Designing a minibinder for Streptomyces single-stranded DNA-binding protein

This site on the Streptomyces single-stranded DNA-binding protein poses a mixed chemical problem. Its strands and loops place small nonpolar side chains and a phenylalanine beside arginines, a histidine and an aspartate, so a binder must cover nonpolar surface while accommodating charged and polar groups. All structures and binding effects described here are inferred by computation, not observed in experiments.

Target sequence: MNETVVTLVGHVATQIDYRETPNGPAARFRFAVRPRFYDRQKEAWTDGATSFYTVWARRSLAANLAASVSVGEPLVLHGRLRVRDEQGEGQRWVSAEIDVLAAGHDLSRGTAAFRRVATVGAPLTEAQKGSVV

Starting binder sequence: GDDDAAGAASAADEAFFAQHAAEQFGEGKKLSDADWKKFLKSDYFKAMFIMLAEDYESKEEAINALEKLMKRRGVKGASRKELEKKYDEFLQ

Co-folded model of the target and the binder:
């Protein structure tokens, strides 16, 4: 009801950090969004300032992201936005964080192949990370 | 830059480059040559490199643009040959 739901289009900025937590599997990575907008004064498309988000995924989505995407890959993310504003020791930390509900490759920038997930008990290897379908 | 329009595009890309370095090291930090070498091996550089390169039609154009950007920022530690190797590594 009062959730802030957003759709972001951008690129994976760091390797996905996949971990077990007390609440189950989780993945975290940084995501860069560089907006483009039409500058009417210049009559041209321009790039805006890049925004960085901390992206969180859980359960099977965390595993699927860790198995599917690498640094620099273009994604569309759909999820809940949280802005964390914390203070400690006279310092203030503001971060934009996304709890992802759905994610996919941005096909405006390339191709991807879908594979229905089979359960795998072992961590992904380098070869498995590069293998799509 | 030879062209004000080209300079403006370079300035935007230079800011984009700087924002990725700031994500790794924090804003306002003056980076040493060693810091730049560490950045050139980082995920943030890889992501930035890929995003910039995808906007060019060819490897040569992408490398030319990145070389100019890095020279304007005083970034040392990557030859053109090394950038070409990274292009092949990152964009394949």

The 92-residue binder presents helices 1 and 3. On helix 1, Ala12, Asp13 and Phe16 meet target Arg34, Gln19 meets target Thr50, and His20 and Glu23 lie against target Phe52. Helix 3 runs from Asp43, beside target Thr14 and Gln15, to Glu54 and Asp55, which pair with target Arg109. Each design is compared with the parent sequence, meaning the best one so far.

1. With D43A/Y44K/M51W, the modelled interaction gets much weaker. In the parent, binder Asp43 hydrogen-bonds to the backbone of target Gln15, Tyr44 covers target Ala13, Thr14 and Phe52, and Met51 rests on target His11. The variant has no reliable placement. Losing a hydrogen bond, replacing a ring with a charge and adding bulk could each contribute.

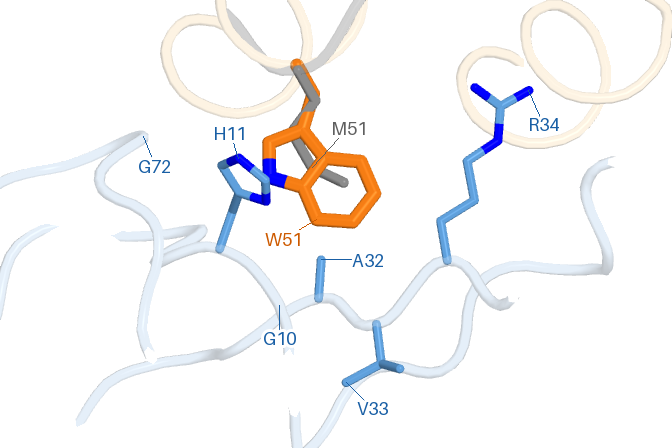
M51W on the parent's pose, with the old side chain gray, the new one orange, and target residues including His11, Ala32 and Arg34 blue. In every panel, a dashed line is a polar contact in that particular model; the text counts only contacts that most of the models share.

2. A15R/E54Q makes the modelled interaction stronger. Binder Ala15 has no lasting contact, whereas the longer arginine reaches target Ala49. Binder Gln54 gives up the glutamate's hydrogen bond to target His11 and its salt bridge to target Arg109, which it now only grazes. The new packing may outweigh those losses, although neither substitution is tested alone. Both enter the parent sequence.

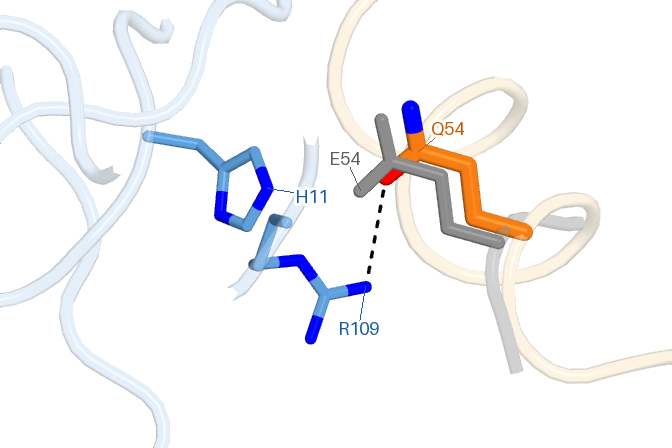
E54Q beside target His11 and Arg109.

3. D13I/Y44E gives a far weaker modelled interaction, with no dependable binding geometry. Isoleucine cannot reproduce the salt bridge from binder Asp13 to target Arg34. Glutamate at binder position 44 puts a charge where a ring lies across target Ala13, Thr14, Arg30 and Phe52, probably a poor exchange despite the nearby arginine.

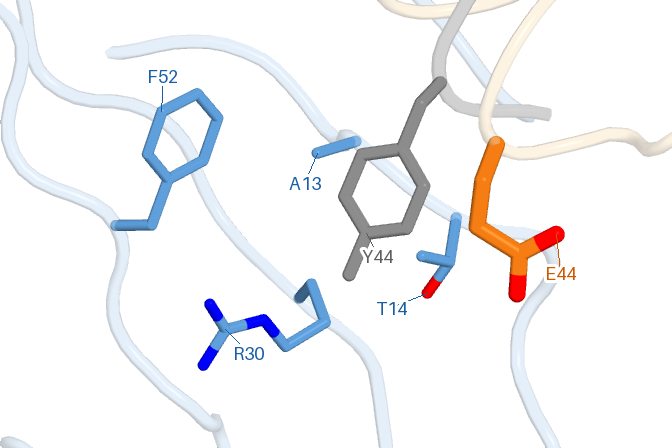
Y44E with target Ala13, Thr14, Arg30 and Phe52.

4. After F16A/Q19M, the modelled interaction is much weaker. Binder Ala16 loses the phenylalanine's packing against target Arg34 and Thr50, while Met19 loses the hydrogen bond to the target Thr50 backbone and merely brushes target Arg30. The binder shifts, and its Ala12 and Asp13 release target Arg34. New contacts, including a hydrogen bond from binder Tyr44 to target Arg30, apparently do not compensate.

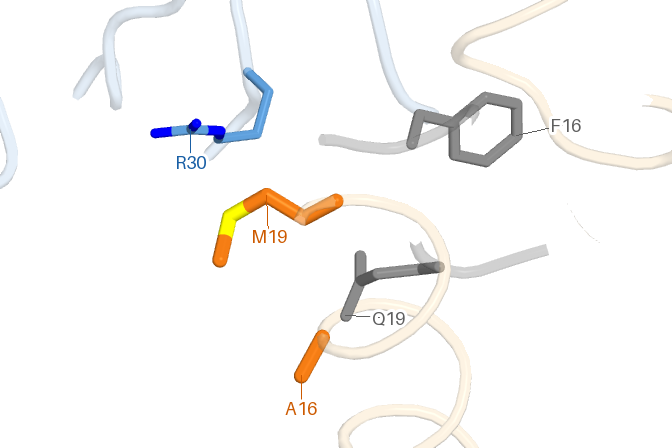
Q19M and F16A with target Arg30, the parent overlaid on the variant's pose.

5. D13R/Y44V greatly weakens the modelled interaction, and no convincing complex emerges. Charge reversal at binder position 13 would set an arginine against target Arg34, its former salt-bridge partner. Valine keeps binder position 44 nonpolar but is probably too short to span the surface from target Ala13 to Phe52.

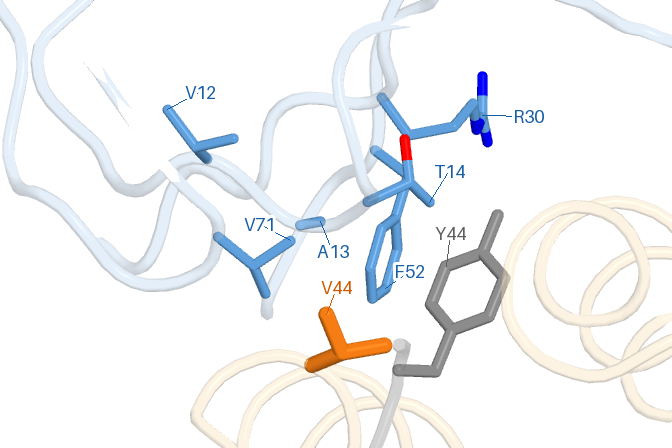
Y44V with target Ala13, Thr14, Phe52 and their neighbours.

6. For I50K/D55N, the modelled interaction is far weaker. Binder Ile50 normally lies against target Gly72, where the absence of a side chain lets a nonpolar group approach the backbone. Lysine would bring a charge there, while asparagine removes the charge that pairs binder Asp55 with target Arg109. The variant's placement is uncertain, so both explanations are tentative.

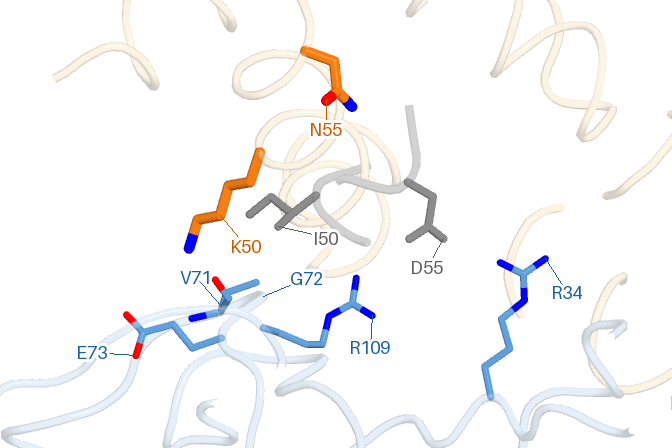
I50K and D55N on the parent's pose, with target Arg34, Gly72, Glu73 and Arg109.

7. A12D/D43V leaves the modelled interaction much weaker, without a settled pose. Binder Ala12 bonds to target Arg34 through its backbone, which aspartate could also do, so that contact offers no clear explanation. Valine at binder position 43, however, cannot supply the aspartate's side-chain hydrogen bond to the target Gln15 backbone.

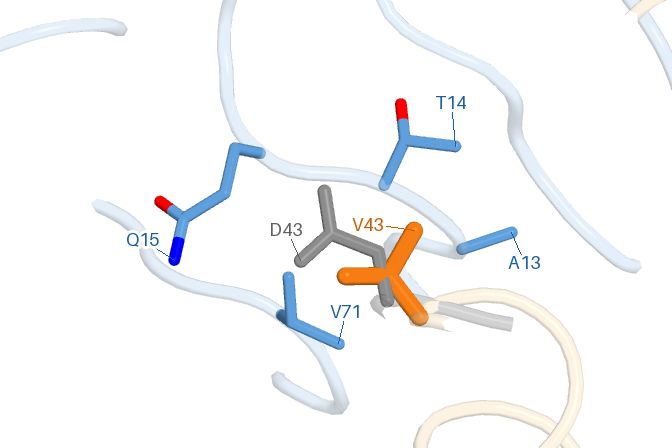
D43V with target Ala13, Thr14, Gln15 and Val71.

8. Combining F16D/D43Y/M51L makes the modelled interaction far weaker, and the binder cannot be placed reliably. A short carboxylate replaces the ring lying against target Arg34 and Thr50. Tyrosine may crowd the target loop at Thr14 and Gln15, and branched leucine may fit target His11 differently from flexible methionine. Their effects cannot be separated.

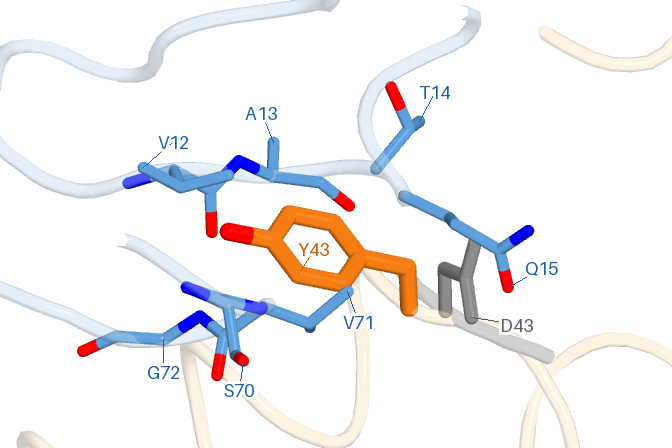
D43Y on the parent's pose, near target Thr14, Gln15 and Val71.

9. With E23G/I50V, the modelled interaction weakens sharply. The binder adopts a different pose, although its Val50 still touches target Gly72. Glycine at binder position 23 loses both the salt bridge to target Arg30 and the packing on target Phe52, and it also tends to destabilize helices. That makes E23G the likelier cause, though it is not isolated.

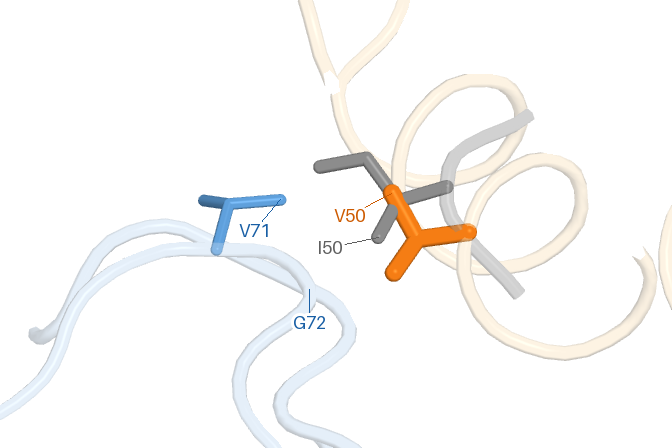
I50V beside target Val71 and Gly72.

10. K46M/M51Q yields a much weaker modelled interaction and no trustworthy pose. In the parent, binder Lys46 leans on target Val71 and Met51 on target His11. Glutamine's amide may be harder to bury than a thioether. Methionine at binder position 46 could in principle preserve the packing, so the contacts do not show whether that substitution matters.

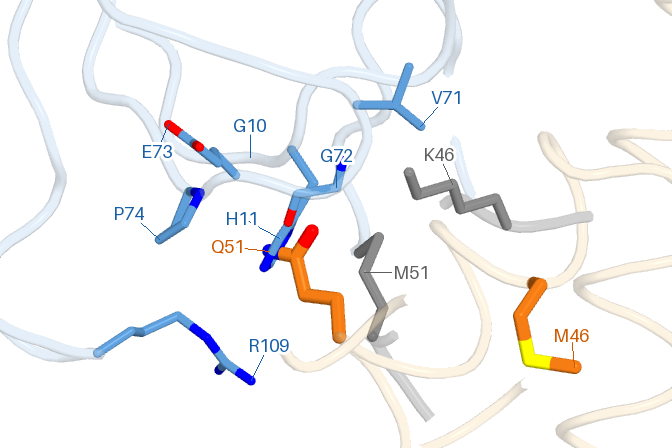
M51Q and K46M on the parent's pose, with target His11, Val71 and Glu73.

11. Under F16E/A47V/I50D, the modelled interaction gets far weaker and the binding mode is unresolved. Carboxylates replace the nonpolar groups facing target Arg34 and Gly72, and stripping water from them is likely to be costly. Binder Ala47 sits against target Ala13, where there may be little room for valine.

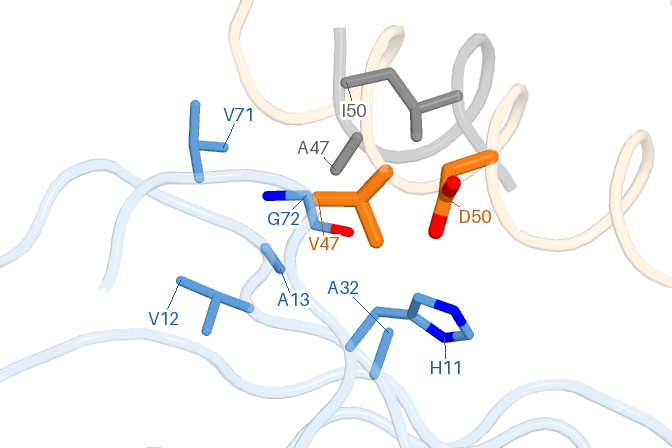
A47V and I50D near target Ala13, Val71 and Gly72.

12. With A12S/F16L, the modelled interaction gets stronger. Binder Ser12 hydrogen-bonds to target Asp47 in place of the earlier backbone bond to target Arg34. Binder Leu16 keeps the packing on target Arg34 but not Thr50, suggesting that a nonpolar side chain suffices without a ring. Elsewhere, binder Gln19 gains contact with target Ala49, Met51 reaches target Ala32, and Gln54 hydrogen-bonds to target His11. The salt bridges of binder Asp13 and Asp55 disappear, so neither seems essential. Both substitutions are carried forward.

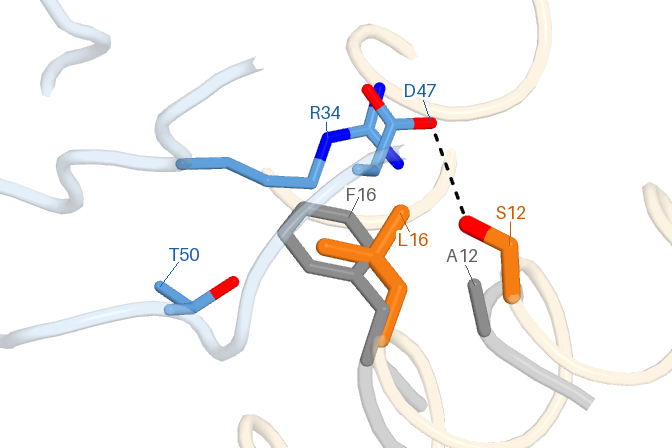
F16L and A12S with target Arg34, Asp47 and Thr50.

13. R15K/E23D makes the modelled interaction much weaker, although both charges are conserved. In the current parent, binder Arg15 hydrogen-bonds to the target Asp47 backbone and lies along target Gly48 and Ala49; lysine instead touches target Trp93. Binder Asp23, a methylene shorter than glutamate, holds neither target Arg30 nor Phe52. The binder shifts, and its Ser12 and Leu16 lose their partners. Reach and shape appear to matter alongside charge.

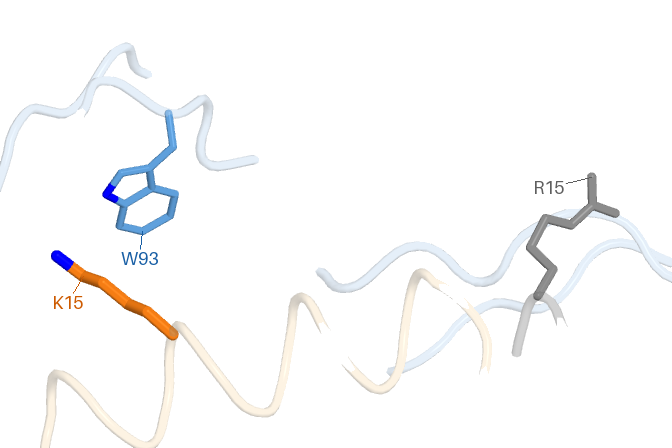
R15K with target Trp93, the parent overlaid on the variant's pose.

14. For K46D/Q54F, the modelled interaction comes out far weaker, with no well-defined complex. Aspartate lacks the long aliphatic stem that binder Lys46 can lay on target Val71, and it reverses the charge. Phenylalanine cannot make the hydrogen bond from binder Gln54 to target His11, and it may be too bulky beside target Arg109.

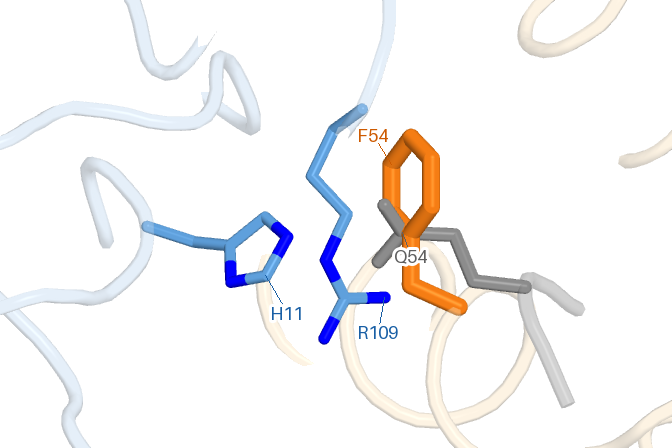
Q54F beside target His11 and Arg109.

15. R15Y/E23D/Q54N weakens the modelled interaction greatly and leaves the pose uncertain. Tyrosine removes the guanidinium group suited to the target Asp47 backbone, while the other substitutions shorten the side chains reaching target Arg30 and His11. E23D recurs from design 13, which casts suspicion on it without establishing its individual effect.

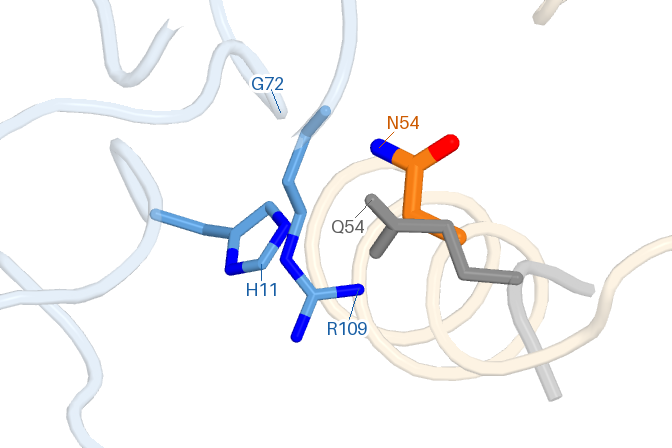
Q54N with target His11, Gly72 and Arg109.

16. After H20N/E23L, the modelled interaction is much weaker, and no reliable arrangement is found. Binder His20 and Glu23 both lie against target Phe52 in the parent. Asparagine removes the ring, and leucine, though it might pack, cannot form a salt bridge with target Arg30. Either loss could loosen this part of helix 1.

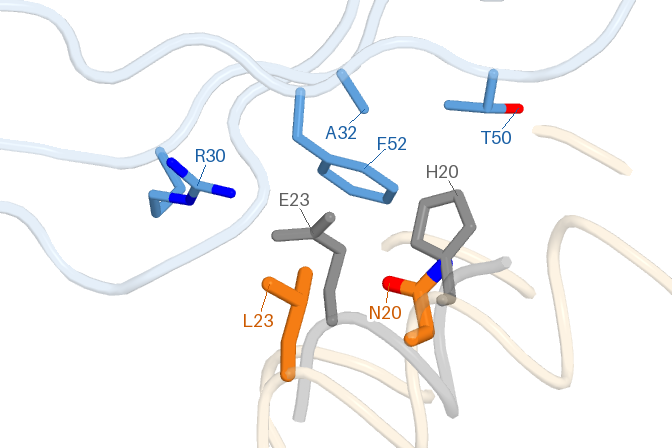
E23L and H20N with target Arg30, Ala32, Thr50 and Phe52.

17. A18K/Y44L produces a far weaker modelled interaction. Binder position 18 makes no persistent contact before or after. Binder Leu44 keeps target Phe52 but loses target Ala13 and Thr14, and as the pose shifts, binder Ser12 and Arg15 lose their hydrogen bonds to target Asp47. The tyrosine's broad coverage probably helps position the binder, although an indirect effect of A18K remains possible.

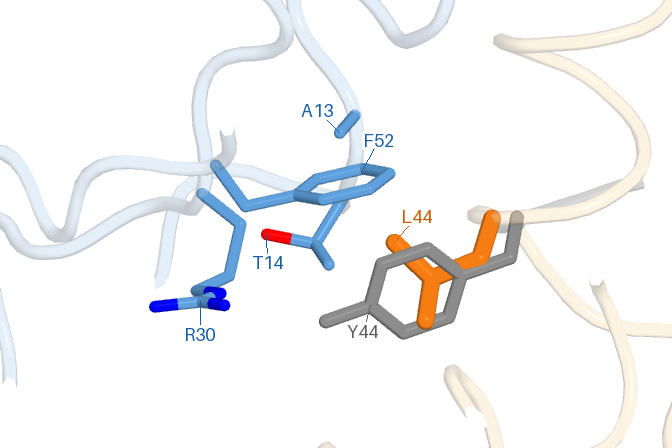
Y44L with target Ala13, Thr14, Arg30 and Phe52.

18. H20F/A21V/Q54E gives a stronger modelled interaction. Binder Phe20 keeps the contact with target Phe52 and extends to target Ala32, a nonpolar pairing that suits a phenyl ring. Restored binder Glu54 retains the hydrogen bond to target His11 and regains the salt bridge with target Arg109. Binder Val21 has no regular partner, and Tyr44 leaves target Phe52. Added packing and charge pairing may both contribute, and all three substitutions are kept.

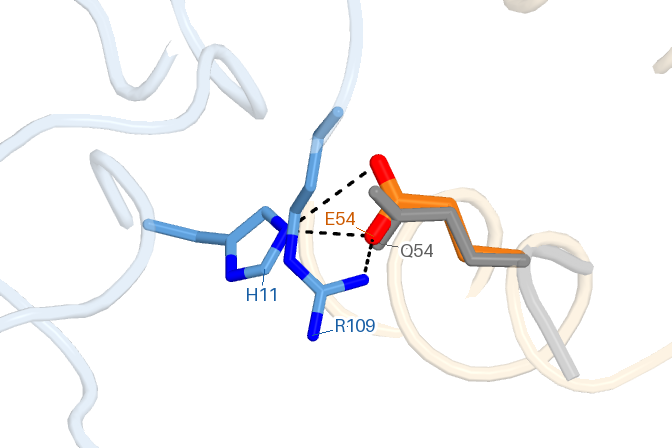
Q54E beside target His11 and Arg109.

Design 18 is the best overall, with a confidently predicted interface and a much stronger modelled interaction than the starting binder. Its net substitutions are A12S/A15R/F16L/H20F/A21V, since position 54 returns to glutamate.

Final binder sequence: GDDDAAGAASASDERLFAQFVAEQFGEGKKLSDADWKKFLKSDYFKAMFIMLAEDYESKEEAINALEKLMKRRGVKGASRKELEKKYDEFLQ

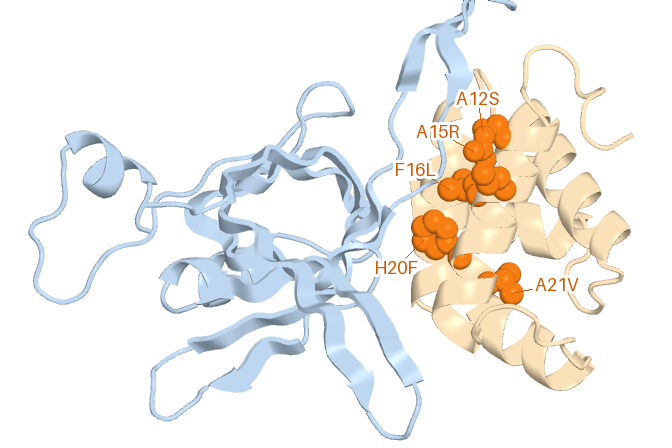
The whole final complex, with the target pale blue, the binder pale orange and side chains that differ from the start as orange spheres.

On binder helix 1, the predictions favor nonpolar packing flanked by long polar side chains. Leucine at position 16 lies against target Arg34, and phenylalanine at 20 covers target Ala32 and Phe52. Arginine at 15 and glutamine at 19 hydrogen-bond to the target backbone at Asp47 and Thr50, while glutamate at 23 reaches target Arg30. Binder Ser12 and Val21 hold no steady contact in the final complex, so their value is less clear.

On binder helix 3, the predictions favor aspartate at 43 for the target Gln15 backbone, tyrosine at 44 over target Ala13 and Thr14, and a small alanine at 47. Binder Lys46, Ile50 and Met51 provide packing against target Val71, Gly72 and His11, respectively. Glutamate at 54 serves both target His11 and Arg109, though glutamine is tolerated. Binder Asp55 has a less fixed role, ending up paired with target Arg34 and close to the like charge of target Asp47.

The predictions disfavor designs that put charges at binder positions 16, 44 or 50, shorten Glu23, or replace Asp43 or Tyr44. Because every design changes several residues together, these warnings apply most firmly to the combinations tried.